Engineer: What surface does this nanobody cover on its target, the Sordariomycetes transcription factor Pcc1?

The target sequence is MASTEVSFPCSISLSIPFPTPRLANVALKAISVDPELSPLVHRSMRTDGPALLVDYKATTNRMLRVATNSFMASLKLTTEVMEKMDADVLEAGVQDKQV

The starting binder is QVQLQESGGGLVQAGGSLRLSCAASGRTDSILIMGWYRQAPGKEREFVATITWNGRTLYADSVKGRFTISRDNAKNTVYLQMNSLKPEDTAVYYCAATNWYTPPSSWRSASLYPYWGQGTQVTVSS

Analyst: It covers a helix and a neighboring strand. On the helix, the binder's D29 hydrogen-bonds to target N25, L32 rests against L28, and W53 lies over K29 and V33. CDR3 follows the strand, with binder positions 100 to 103 along target H42 to R46. Numbering is sequential in each chain, with no antibody scheme. All structures and outcomes here are a structural model's predictions, plausible but unconfirmed by measurement.

Engineer: Call the best design so far the template. What comes of mutating the binder from Y to K at position 101 and P to K at position 103?

Analyst: The calculation strongly disfavors the pair. In the template, Y101 sits against target S32 and shares a backbone hydrogen bond with M45, while P103 leans on H42. With the lysines, the binder cannot be placed reliably. Flexible, charged chains may be poor substitutes for these rings, but neither mutation can be blamed individually.

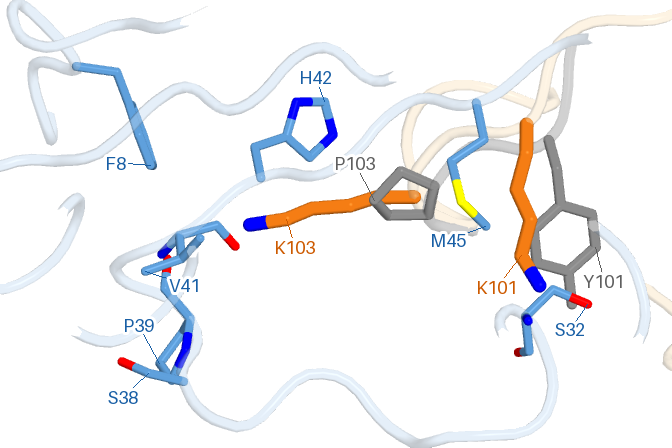
Y to K at position 101 and P to K at position 103, overlaid on the earlier pose, with old side chains gray, new ones orange, and target residues including S32, H42 and M45 blue. Dashes in these pictures mark polar contacts in a single prediction; the text follows the consensus of the predictions, so the two can differ.

Engineer: What about D to S at position 29, in CDR1?

Analyst: That is disfavored. D29 makes a hydrogen bond involving backbone with target N25, and with serine the binder's placement is uncertain. Aspartate may help shape the loop, though the contacts do not establish that.

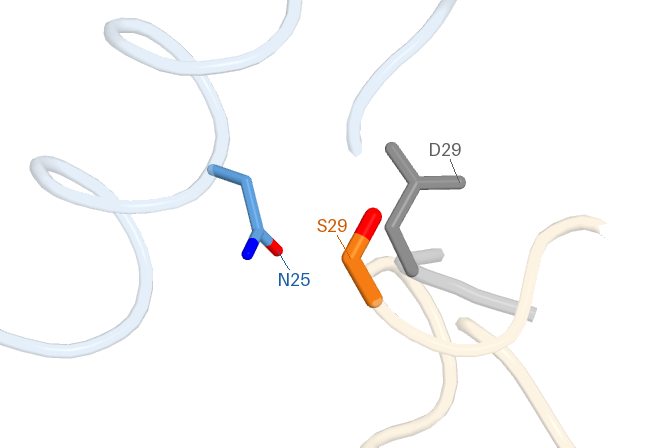
D to S at position 29, beside target N25.

Engineer: And Y to L at position 101, alone?

Analyst: The calculation disfavors it. The tyrosine's contacts with target S32 and M45 give way to an unsettled pose. Leucine is hydrophobic and could make the same backbone bond, so the broad aromatic ring probably matters between helix and strand.

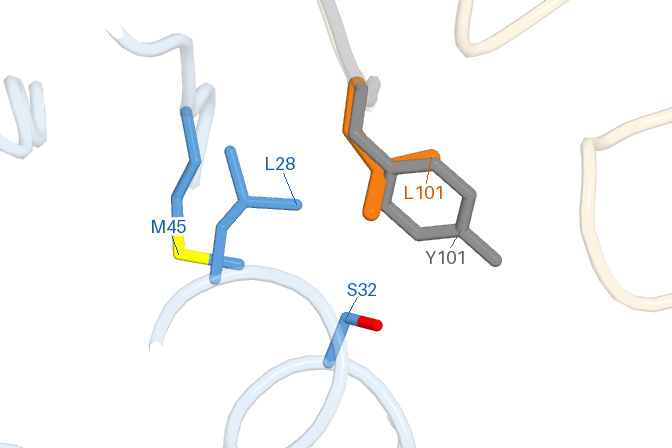
Y to L at position 101, with target L28, S32 and M45.

Engineer: How does N to I at position 54, in CDR2, fare?

Analyst: It is heavily disfavored. N54 only grazes target V33, yet the isoleucine design has no dependable pose. So faint a contact does not explain the result; perhaps the loop cannot accommodate a branched, nonpolar residue.

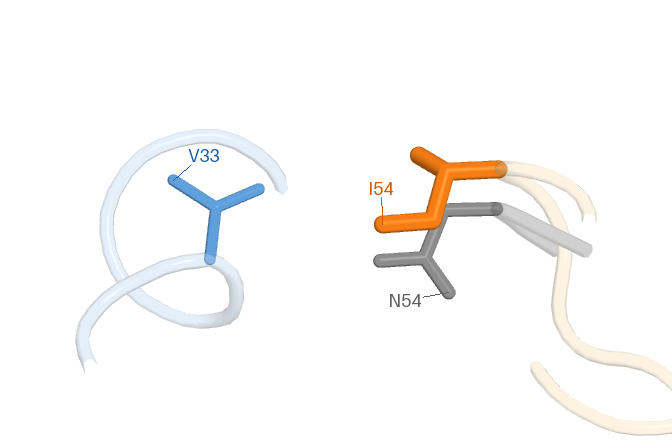
N to I at position 54, near target V33.

Engineer: What does W to E at position 100, in CDR3, do?

Analyst: The calculation favors it, and this design becomes the template. W100 spreads across target S44, M45 and R46, whereas E100 concentrates on S44, touching it and forming a hydrogen bond. The binder's T102 also gains contact with target H42. This polar stretch of strand seems to prefer a hydrogen-bond acceptor to a large ring.

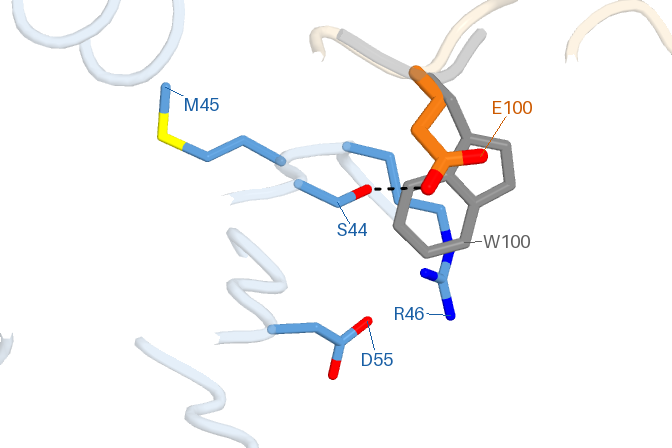
W to E at position 100, with target S44, M45 and R46.

Engineer: With E100 in place, what about W to N at position 53?

Analyst: That design is disfavored by a wide margin. In the template, W53 covers target K29 and V33 and hydrogen-bonds to S32. With asparagine, no trustworthy pose emerges. A small amide can form hydrogen bonds, but presumably cannot replace the indole's broad cover of the helix.

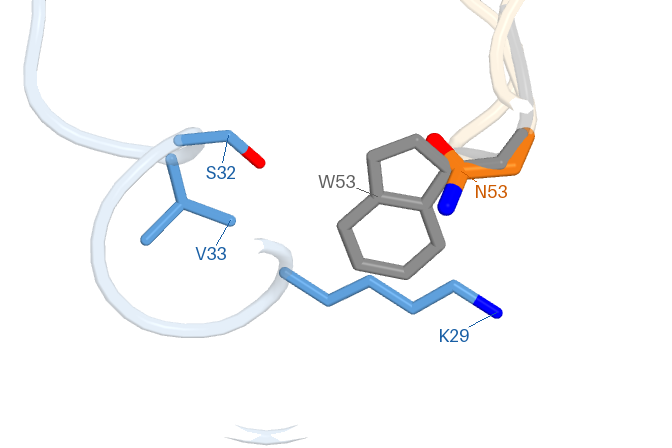
W to N at position 53, overlaid on the earlier pose, with target K29, S32 and V33.

Engineer: And S to R at position 30?

Analyst: It comes out disfavored. S30 only skims target N25. Arginine extends toward T47 and D48 as well, but all its contacts are marginal, so the long charged chain apparently finds no firm partner.

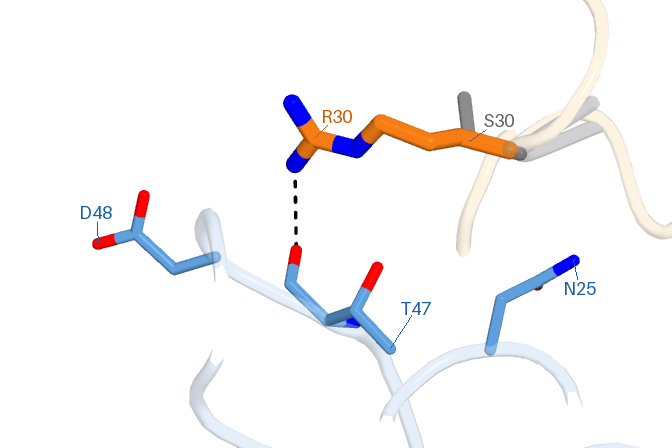
S to R at position 30, with target N25, T47 and D48.

Engineer: How does E to H at position 100 compare?

Analyst: Histidine is disfavored, so E100 stays. H100 settles against target R46 and gives up the contact and hydrogen bond with S44. As with tryptophan, a ring against the strand appears to be worth less than a carboxylate engaging that serine.

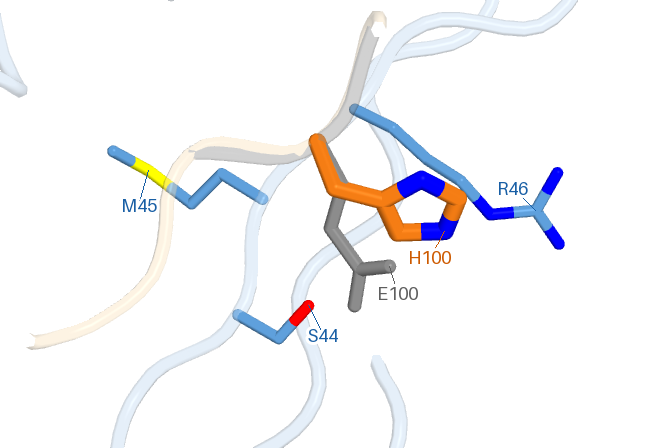
E to H at position 100, with target S44, M45 and R46.

Engineer: What happens with P to W at position 103?

Analyst: This mutation is favored and carried forward. P103 touches target E36 and H42; W103 reaches across E36, L37, V41 and R43 and hydrogen-bonds to D34. Elsewhere, binder E100 trades packing against S44 for contact and a salt bridge with R46, and binder S105 gains a backbone hydrogen bond to E36. These gains seem to outweigh binder L32 losing target K29 and W53 losing V33.

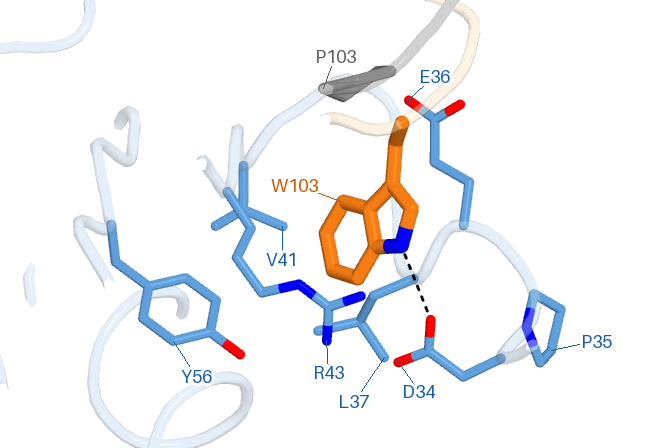
P to W at position 103, among target D34, E36, L37, V41 and R43.

Engineer: Suppose N to D at position 99 comes with T to I at position 102?

Analyst: Together they are strongly disfavored. N99 lightly brushes target M45 and R46, and T102 lies against S44, but the mutant has no reliable placement. Losing threonine's hydroxyl could hurt, as could a negative charge next to binder E100. This design cannot separate the two.

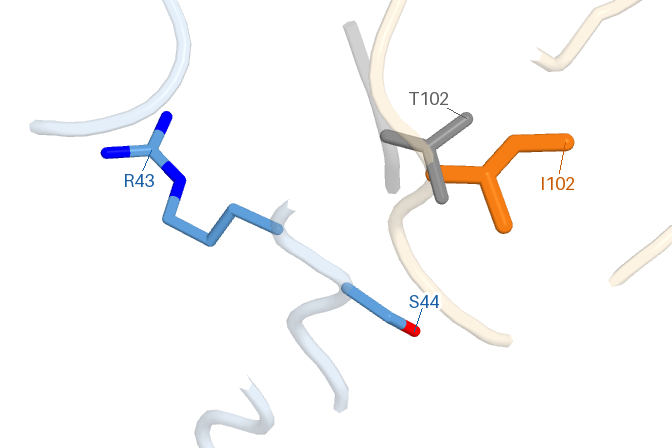
T to I at position 102, overlaid on the earlier pose, with target R43 and S44.

Engineer: What about W to N at position 103?

Analyst: The calculation favors asparagine, which enters the template. In place of tryptophan's wide coverage, N103 hydrogen-bonds to the backbone of target V41 and R43 and rests against H42. Binder W53 regains target V33, although S105 loses its bonds to E36. Satisfying the strand's exposed backbone groups seems more valuable here than bulk.

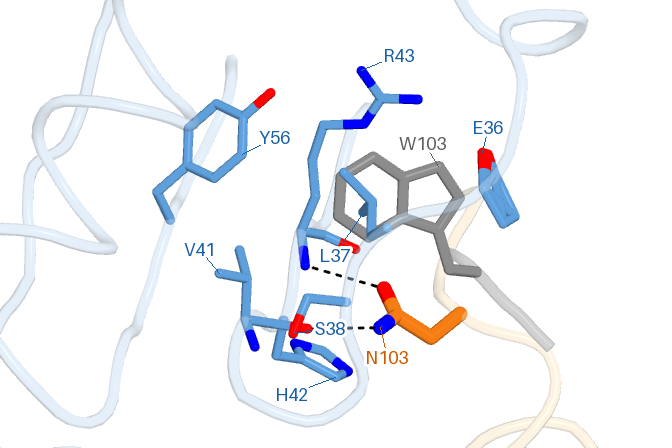
W to N at position 103, with target E36, V41, H42 and R43.

Engineer: And N to T at position 103, with P to S at position 104?

Analyst: The pair is favored, and both mutations are kept. T103 retains target H42 and lets go of V41, while bonding to the backbone of R43, now also through its own backbone. P104 has no persistent contact, but S104 hydrogen-bonds to target E36 through backbone and side chain. Replacing proline frees a backbone NH, and serine adds a hydroxyl, both good partners for a carboxylate. Either mutation, or both, could account for the gain.

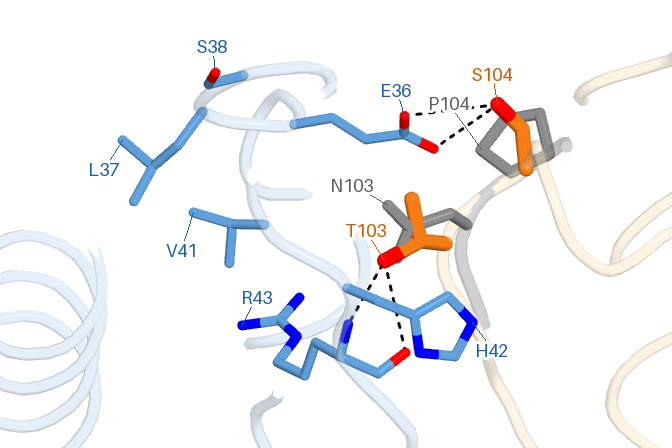
N to T at position 103 and P to S at position 104, with target E36, H42 and R43.

Engineer: From there, how does S to N at position 104 do?

Analyst: It is sharply disfavored. The serine's bonds to target E36 vanish, N104 finds no lasting partner, and binder T102 slips off target H42. Polarity alone seems insufficient: the short hydroxyl probably fits a geometry that the longer amide cannot.

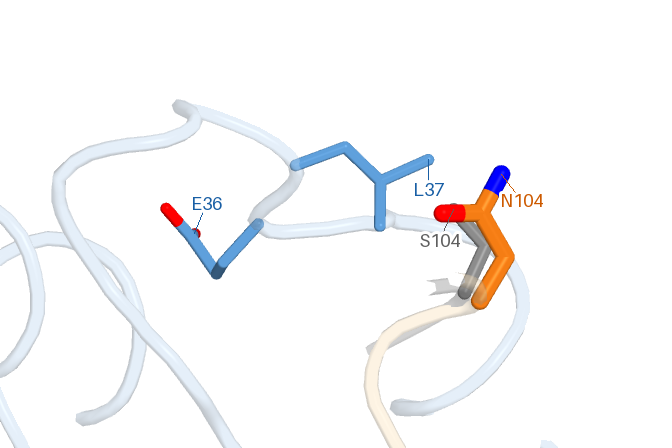
S to N at position 104, near target E36 and L37.

Engineer: What does L to F at position 32, in CDR1, give?

Analyst: The calculation is essentially indifferent, and the template keeps leucine. Both side chains lie against target L28 and K29. Binder D29 and S30 gain hydrogen bonds to target N25, while T102 loses H42. This patch of helix appears to accept either hydrophobic shape.

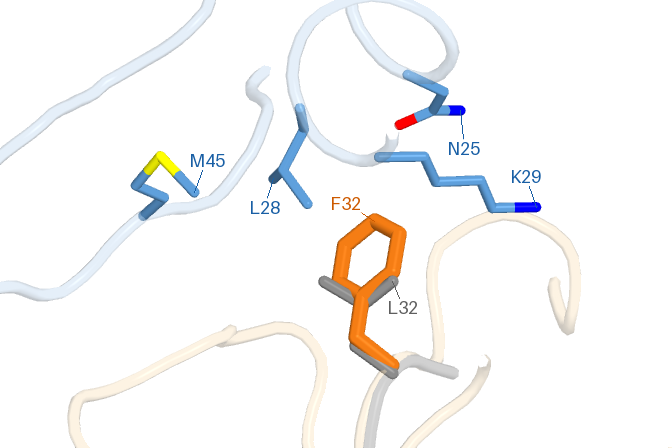
L to F at position 32, with target N25, L28 and K29.

Engineer: And L to K at position 32?

Analyst: Lysine is strongly disfavored. It still touches target L28 and adds a hydrogen bond to N25, but contact with K29 goes, as does the bond from binder W53 to target S32. A positive charge likely sits poorly beside K29, where leucine and phenylalanine offer a nonpolar surface.

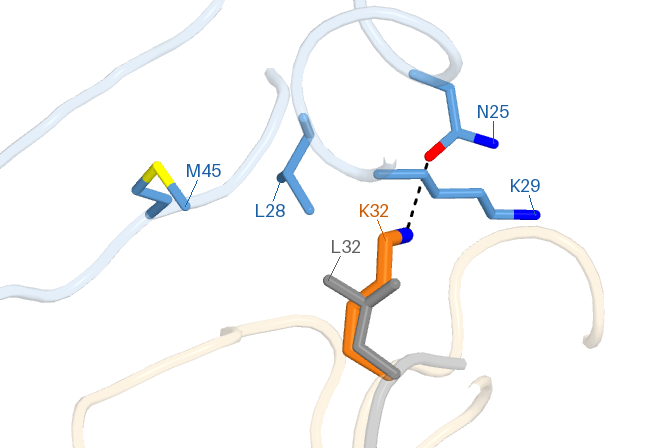
L to K at position 32, with target N25, L28 and K29.

Engineer: How about N to Y at position 99?

Analyst: It is neither favored nor disfavored to any clear degree, so N99 remains. Asparagine hardly reaches target M45 and R46, whereas tyrosine lies against R46. Binder T102 loses target H42, which may cancel the benefit.

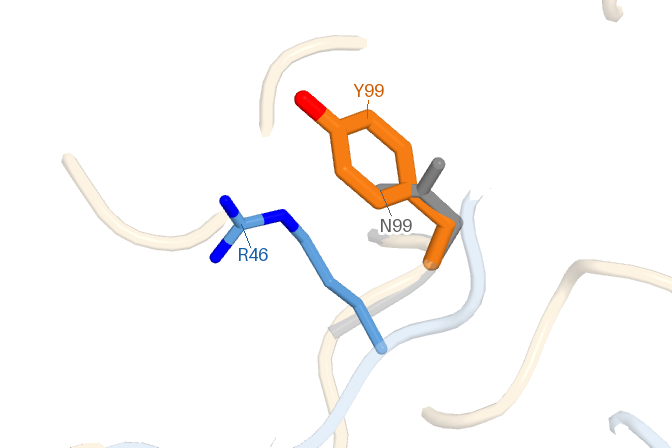
N to Y at position 99, beside target R46.

Engineer: What comes of L to N at position 32 with T to P at position 103?

Analyst: The calculation disfavors this design heavily. N32 keeps only a trace of leucine's contact with target L28 and K29. P103 still touches H42 but, having neither a backbone NH nor a hydroxyl, lacks threonine's bonds to R43. Binder T102 loses contact with target H42, S106 its hydrogen bond to H42, and S104 a bond to E36, while D29 gains a backbone bond to target K29. Both helix and strand contacts suffer, so the cost cannot be assigned to one mutation.

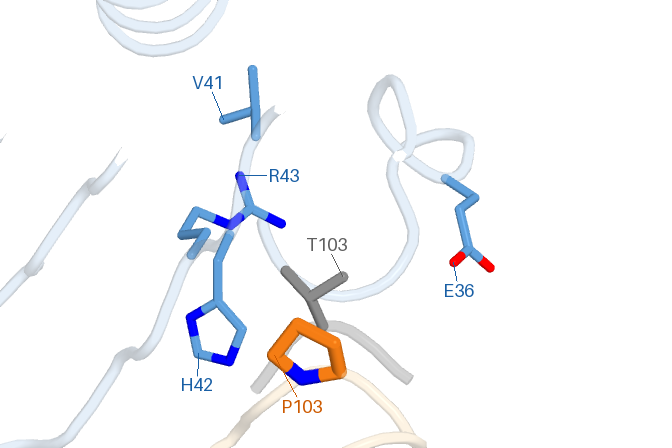
T to P at position 103, with target E36, V41, H42 and R43.

Engineer: Which design is best overall?

Analyst: The one carrying W to E at position 100, P to T at position 103 and P to S at position 104. The calculation favors it strongly over the start, and its interface is predicted with confidence.

Its sequence is QVQLQESGGGLVQAGGSLRLSCAASGRTDSILIMGWYRQAPGKEREFVATITWNGRTLYADSVKGRFTISRDNAKNTVYLQMNSLKPEDTAVYYCAATNEYTTSSSWRSASLYPYWGQGTQVTVSS

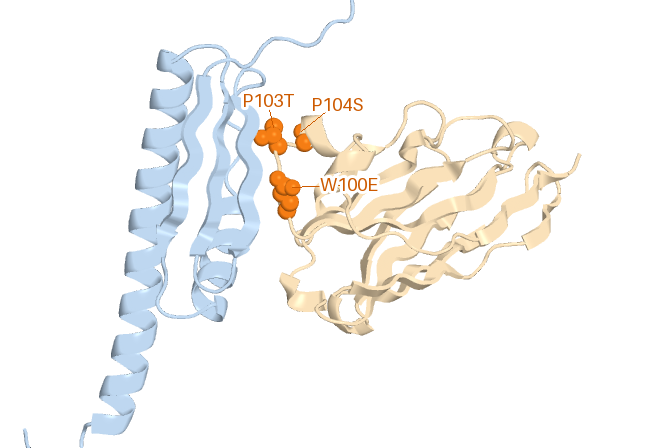
The whole final complex, with the target pale blue, the binder pale orange and side chains that differ from the start as orange spheres.

Engineer: So what does this target want from a binder?

Analyst: On the helix, the predictions favor nonpolar cover: leucine or phenylalanine at binder position 32 against target L28 and K29, and tryptophan at 53 over K29 and V33. Between helix and strand they favor tyrosine at 101, its backbone paired with target M45.

Along the strand and nearby loop, they favor well-placed hydrogen bonds: glutamate at binder position 100 for target S44, asparagine or threonine at 103 for the backbone of R43, and, alongside that threonine, serine at 104 for E36. Binder T102 and S106 contact target H42, and R56 forms a salt bridge with E36, though no design isolates their contributions.

The predictions argue against lysine at binder position 32, arginine at 30, smaller replacements for the aromatics at 53 and 101, rings at 100, proline at 103 and asparagine at 104. They also favor keeping D29 and N54, whose sparse contacts understate how poorly their replacements fare.